User: The target is a DOD-type homing endonuclease domain-containing protein from Methanopyrus kandleri, possibly just one domain.

Target: MRYEYGDRDAVEVAVHSEGFAALLRGLGMPEGRKTGRVHVPGLVRRGPDRVALEFLSGLFGADGWISARENRVEVGIAQASPWGESSEFLEGVSSLLKRTTGVYARVLEAGSYETSVDGRRSVFGLGFRGEHVERFLTRVPFEYSVRKRELGLWAGAYLRYRARGGKDAFERFVEERCLPGGLVLDRVVDVERR

Starting minibinder: GRYLLTVDVTVTEEGNRPWADVRVRADDPSSPRALATADELAGDVAMAIAVPVHEASTDDPDERPPLPDVVRALREPVAEVVEMVRRALAAAS

Computed backbone of the complex, before any changes:
Amino acid sequence: MRYEYGDRDAVEVAVHSEGFAALLRGLGMPEGRKTGRVHVPGLVRRGPDRVALEFLSGLFGADGWISARENRVEVGIAQASPWGESSEFLEGVSSLLKRTTGVYARVLEAGSYETSVDGRRSVFGLGFRGEHVERFLTRVPFEYSVRKRELGLWAGAYLRYRARGGKDAFERFVEERCLPGGLVLDRVVDVERR
Amino acid sequence: GRYLLTVDVTVTEEGNRPWADVRVRADDPSSPRALATADELAGDVAMAIAVPVHEASTDDPDERPPLPDVVRALREPVAEVVEMVRRALAAAS
């Protein structure tokens, strides 16, 4: 089954100068978007857990995503690779997450896109579900993004709130219990155990 | 100059999982800059929609969204990427 998205008018892009196409490329070129020849560095793979955790924090802060809405929190990262090839990088990241945090992450091919120069590319996603999301958020803060770091702290607290029987949607939880910088108000009973 | 880029997102089902193919076509295929911009936009769109597609890839068939709902969920991410590009081009003017 095929569905098309987009109206020709909705995606019209006007370029007033040919030099700006190169500038836009720079804005969209984090290292995580390279053509699948990127590998987890050997120093990170073989080094102590704190080095791996710093690598993961930087990677997810720069190129990762976090979504929290209603009763769901979702974390992941995507990478393109040459058509027909697996994402060795994301498989390496998955292995690193398992070793350092016990998080089981799935690497799945989510789609493809076409280029005029290199032909078709595969796109892989890495993500995890359930208790693994809370475990990740507790161990791996998002670096390089103030907003993602804040959201990650709120979302981790939200998942713990849900695990204790909380029923509010994420939006209400944030509105009623969260402060800027990722701080979260606890109930007085919880404070007694500090 | 100016050129028109058309973003085509095709959603199919592979092994009971959604799969999204992205193509961006330039109206002037002889322009190297139009083609380079189209290639970059295709990658940007494909990367942005990979999250919603991954989320729709559930092992529980009772929780798997129908394909039209997956397509609907992709509209906002695609529009955000396109608008980001439009704003960047306008600011550079």

Where is the site?

Expert: It centres on target strands carrying W65, E74 and the stretch from R106 to R129, and extends to helical residues such as F20 and L23. All structures and outcomes here are computed, not measured.

User: True or false: D39L, E40K and A92Q together favor binding.

Expert: False; predicted binding is far worse, with no reliable pose. Leucine cannot keep the side-chain hydrogen bonds from binder D39 to target S116, a plausible cause, since the other positions have no steady contacts to lose.

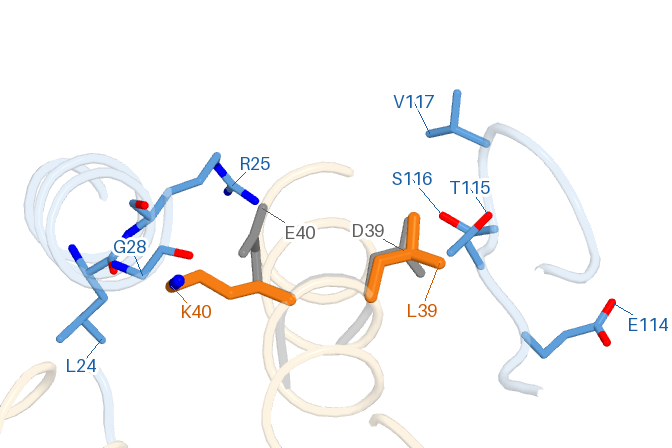
D39L and E40K overlaid on the earlier pose near target R25 and S116, with old side chains gray, new ones orange and target residues blue. The close-ups each come from a single predicted structure, whose polar contacts are dashed; a bond that most other predictions lack is treated as absent in the text.

User: How would you classify M47A, V53A and E55L?

Expert: Affinity-reducing, by prediction. In the binder's first helix, the alanines give up most packing against target A78, Q79, A80 and A110. That may outweigh the leucine's new contacts with target G127 through R129.

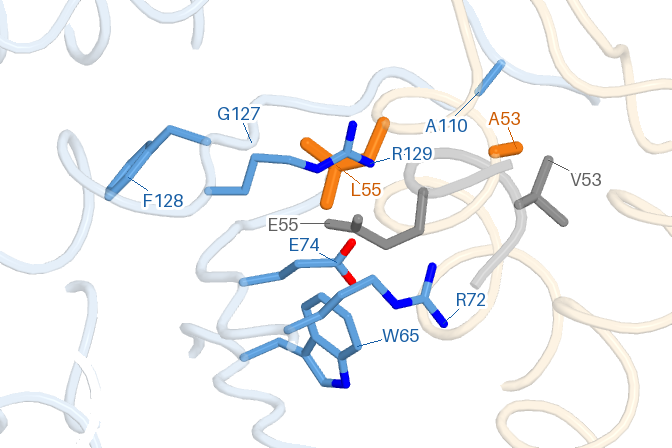
E55L and V53A beside target E74, A110 and R129.

User: Do D8T, W19F and H54Y disrupt association?

Expert: No, predicted association improves, and all three carry forward. Tyrosine keeps histidine's hydrogen bond to the target R106 backbone, adds one to G127's and touches L126, which may explain the gain. Phenylalanine still covers target E109 through S112 but loses W83, while threonine grazes target A10.

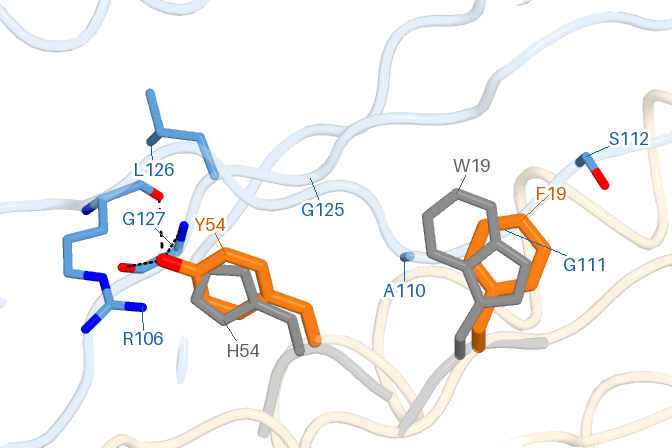
H54Y and W19F with target R106, A110 and G127.

User: Would R17I, V22N and R33F bind less well than the best design so far?

Expert: Yes, far less well by prediction, with no dependable placement. Binder R17 lies against target L108, and binder V22 pairs backbones with target S112 and E114. Asparagine may support that strand pairing poorly.

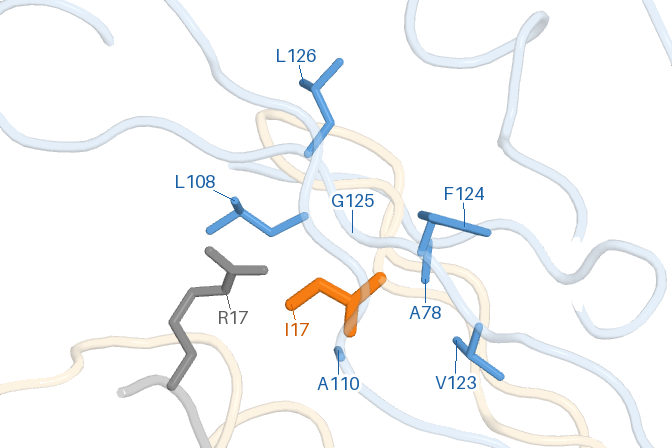
R17I overlaid on the earlier pose near target L108.

User: Would T12S, V51P and L67P hurt the binder's grip?

Expert: Yes, the modelled grip weakens greatly. The pose shifts, moving binder position 51 from target W65 to A110. The other positions have no steady target contact, but either proline might distort its helix.

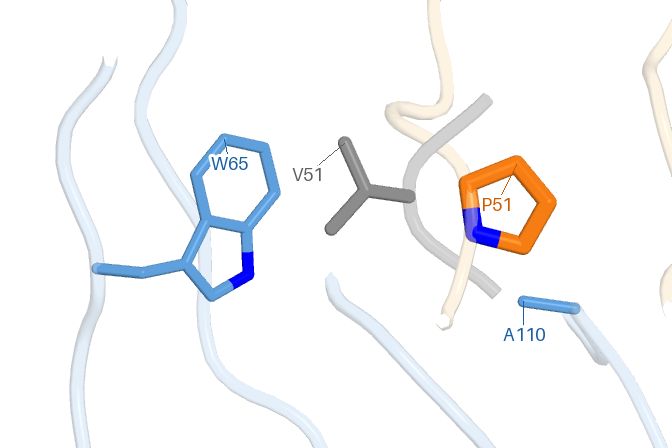
V51P with target W65 and A110.

User: Is the V22T, R23H, A92R variant predicted to bind better?

Expert: No, far worse, and its pose is uncertain. Arginine may crowd target L23, where the binder's small A92 sits, or the other changes may disturb the strand beside target E114.

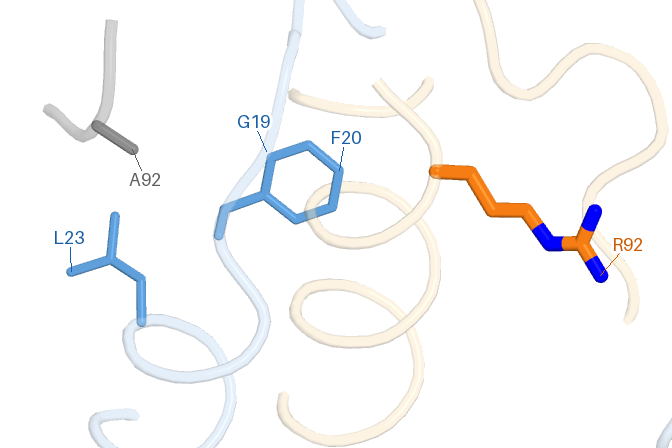
A92R overlaid on the earlier pose near target F20 and L23.

User: True or false: R2S, T10S and D59N favor binding.

Expert: False; predicted binding falls sharply, leaving no trustworthy pose. Neutralizing D59 in a binder loop removes its salt bridge to target R106, probably a greater loss than the glancing contacts of binder R2 and T10.

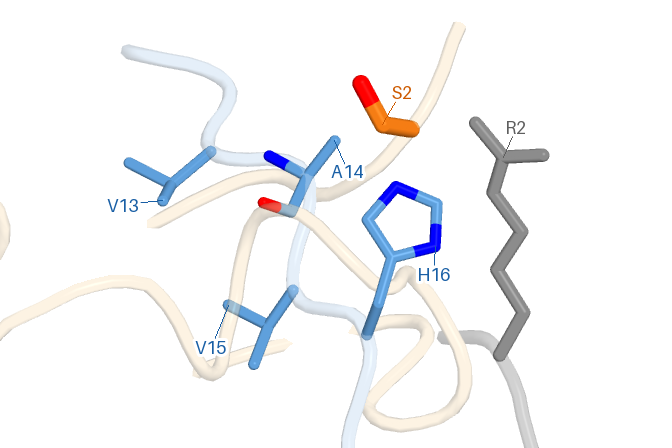
R2S overlaid on the earlier pose near target H16.

User: How do L5M, D59T and R75H classify?

Expert: As strongly affinity-reducing in the prediction, with the pose unresolved. The bridge to target R106 is again a suspect, since binder L5 only brushes target V13 and V15, and binder R75 has no steady partner.

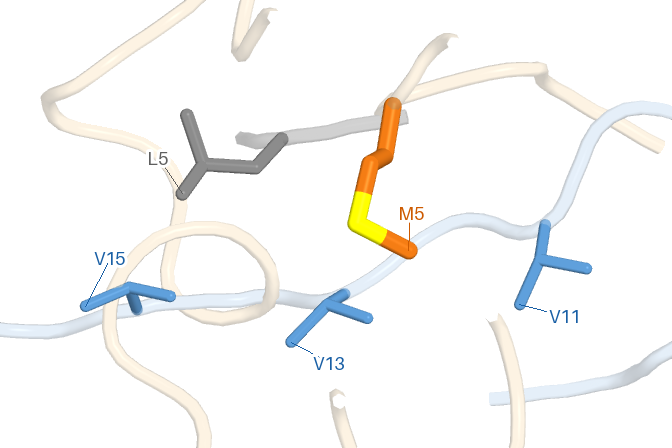
L5M overlaid on the earlier pose near target V13 and V15.

User: Do E55K, V78M and M84F disrupt association?

Expert: Yes, modelled association weakens. Lysine turns a like-charge pairing with target E74 into a salt bridge, and methionine adds target M1 to its Y3 contact. Losing position 55's backbone hydrogen bond to target R129 and position 84's contact with target L27 may cost more.

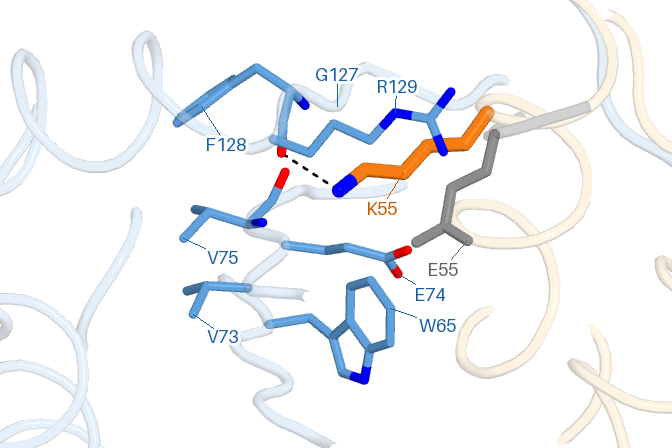
E55K with target W65, E74 and R129.

User: Would A46Y, P68Y and R86Q bind less well?

Expert: Yes, predicted binding is much poorer, without a convincing pose. Binder A46 and P68 rest against target Y113 and Y5 respectively, where tyrosine's rigid ring may fit badly.

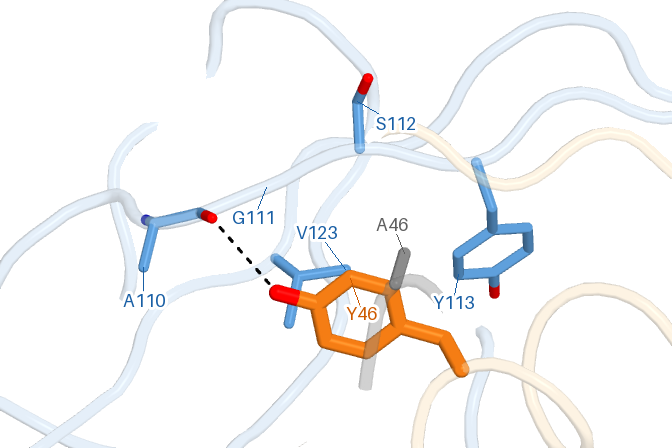
A46Y with target Y113 and V123.

User: Would Y3I, V9E and L35H hurt the grip?

Expert: Yes, severely in the prediction, which settles on no pose. The original residues only skim the target, near F20, D7 and S116 respectively, so contacts do not explain the drop.

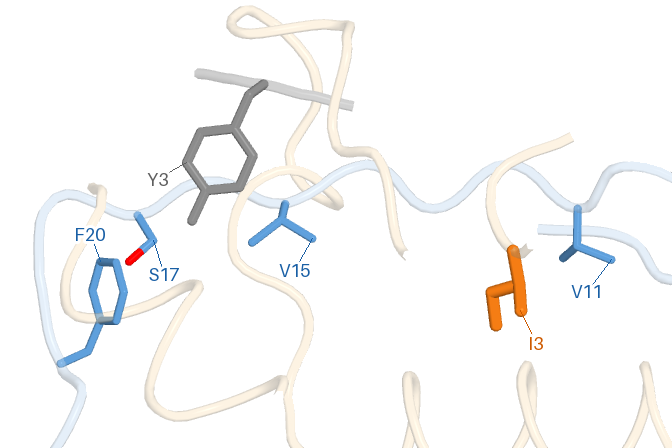
Y3I overlaid on the earlier pose near target V15 and F20.

User: Are T6V, R17D and E55M predicted to improve binding?

Expert: No, it is predicted far worse, with no reliable placement. The changes remove like charges near target R106 and E74, but binder R17 and E55 also lean on target L108 and E74, packing that may matter more.

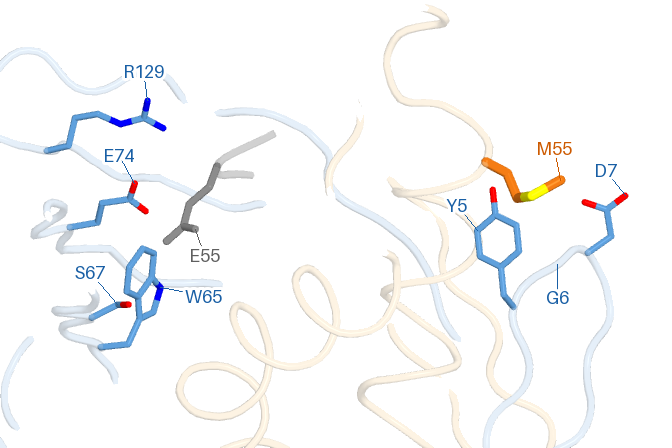
E55M overlaid on the earlier pose near target E74 and R129.

User: True or false: A42S, A46M and V51W favor binding.

Expert: False; predicted binding is about the same, so none is kept. Serine and tryptophan add hydrogen bonds to target E114 and E74 respectively, and methionine spreads beyond target Y113. Lost contacts elsewhere, including binder M47 with target Q79, may offset these.

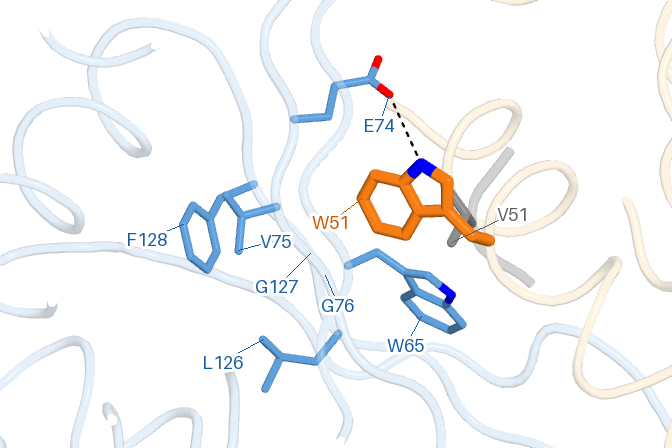
V51W with target W65, E74 and G127.

User: How would you classify M47F, M84L and L89F?

Expert: Neutral by prediction, so the best design so far stands. Phenylalanine at 47 covers target A78 and Q79 as methionine does. The second-helix changes lose target L27, S17 and F20, suggesting those contacts are dispensable.

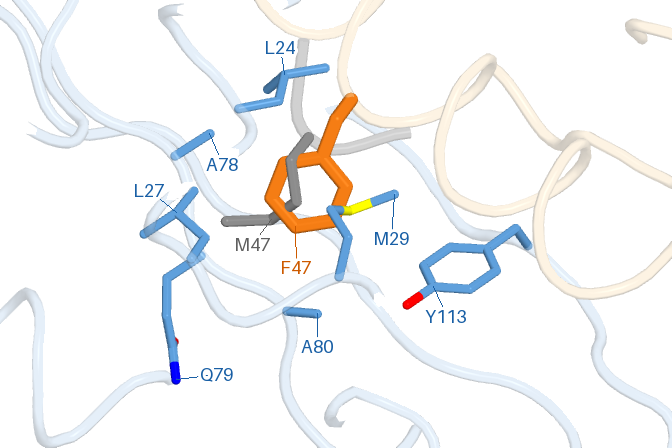
M47F with target A78, Q79 and A80.

User: Do T8Y, F19H and A50W disrupt association?

Expert: Yes, computed association suffers badly, although tyrosine reaches target R8 and histidine hydrogen-bonds to target E109. Tryptophan presses onto target G125 and L126, while binder Y54 loses both and its bond to target R106, suggesting it is crowded out.

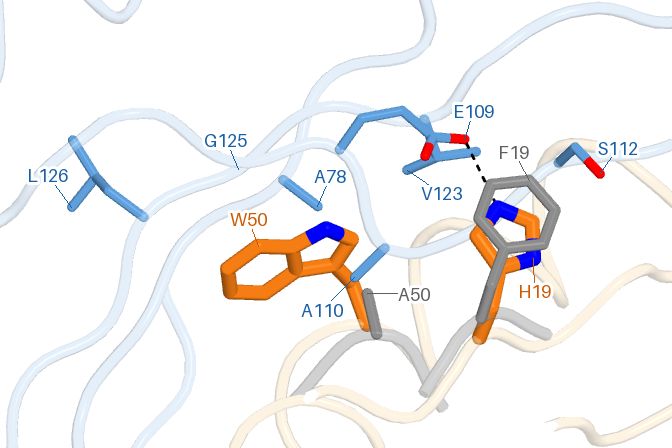
F19H and A50W with target E109, G125 and L126.

User: Would D39L, A42W and E55Y bind less well?

Expert: Yes, far less well in the model, with no credible pose. Aspartate's hydrogen bonding to target S116 is sacrificed again, and the new rings may crowd target Y113 and E74.

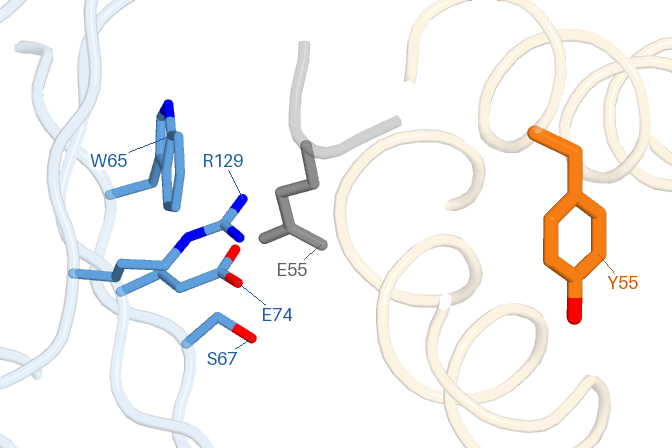
E55Y overlaid on the earlier pose near target W65 and E74.

User: Would T12S, V51P and P65V hurt the grip?

Expert: No, the predicted grip improves, and all three are kept. Binder P51 retains valine's contact with target W65, to which binder E55 gains a hydrogen bond. Binder positions 12 and 65 still lack steady contacts. The earlier trial with T12S and V51P has L67P in place of P65V, which points to L67P as the likely problem there.

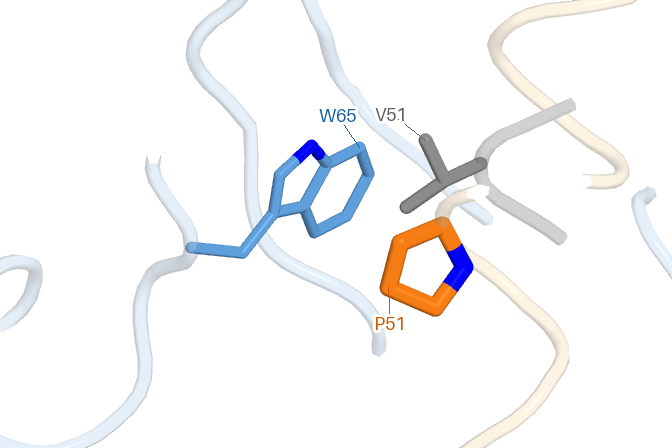
V51P beside target W65.

User: Is the L4V, A20W, E40M variant predicted to bind better?

Expert: No, far worse. Valine loses target A14, and methionine loses the salt bridge to target R25. Tryptophan preserves the strand pairing, but its bulk may drive the pose shift that breaks binder Y54's bond to target R106.

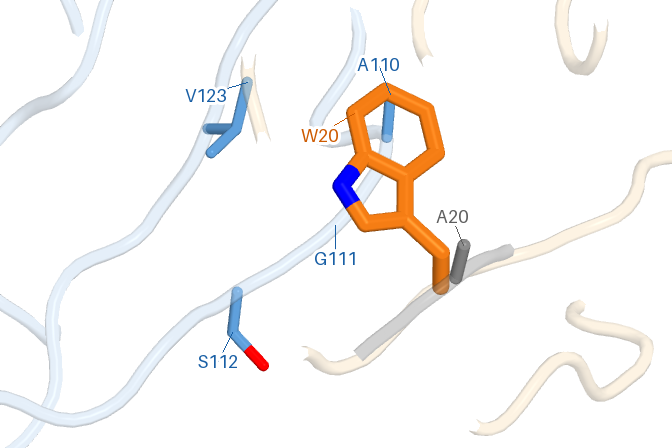
A20W near target A110 and V123, with the old binder overlaid on the new pose.

User: Which design is best overall?

Expert: The one carrying D8T, T12S, W19F, V51P, H54Y and P65V. It is predicted to bind far better than the start, with a confidently modelled interface.

Final design: GRYLLTVTVTVSEEGNRPFADVRVRADDPSSPRALATADELAGDVAMAIAPPVYEASTDDPDERVPLPDVVRALREPVAEVVEMVRRALAAAS

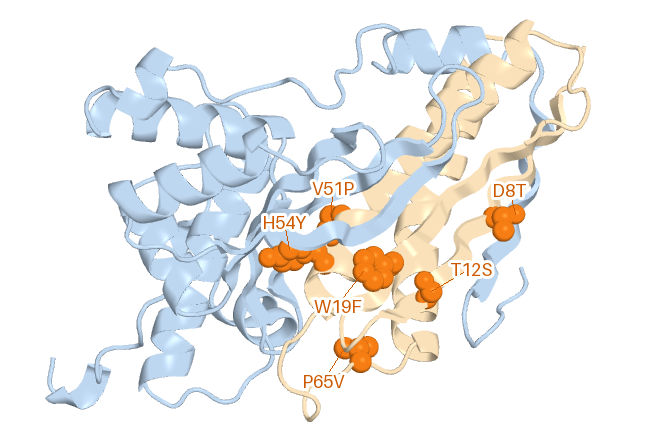
The final complex, with the target pale blue, the binder pale orange and changed side chains as orange spheres.

User: What does this target want from a binder?

Expert: The predictions favor a strand whose A20 and V22 pair backbones with target A110, S112 and E114, with an aromatic at binder position 19. On the binder's first helix, they favor tyrosine at 54 to reach the target R106 and G127 backbones, glutamate at 55 beside target W65 and R69, and a sizeable hydrophobic residue at 47. Position 51 accepts varied nonpolar side chains against target W65. Binder acids D39, E40 and D59 appear worth keeping for target S116, R25 and R106 respectively.

They disfavor variants with large rings at binder positions 20, 42, 46 or 50, or proline at 67, and removing like charges near the target brings no evident benefit. Every trial combines changes, so these single-position preferences remain inferences.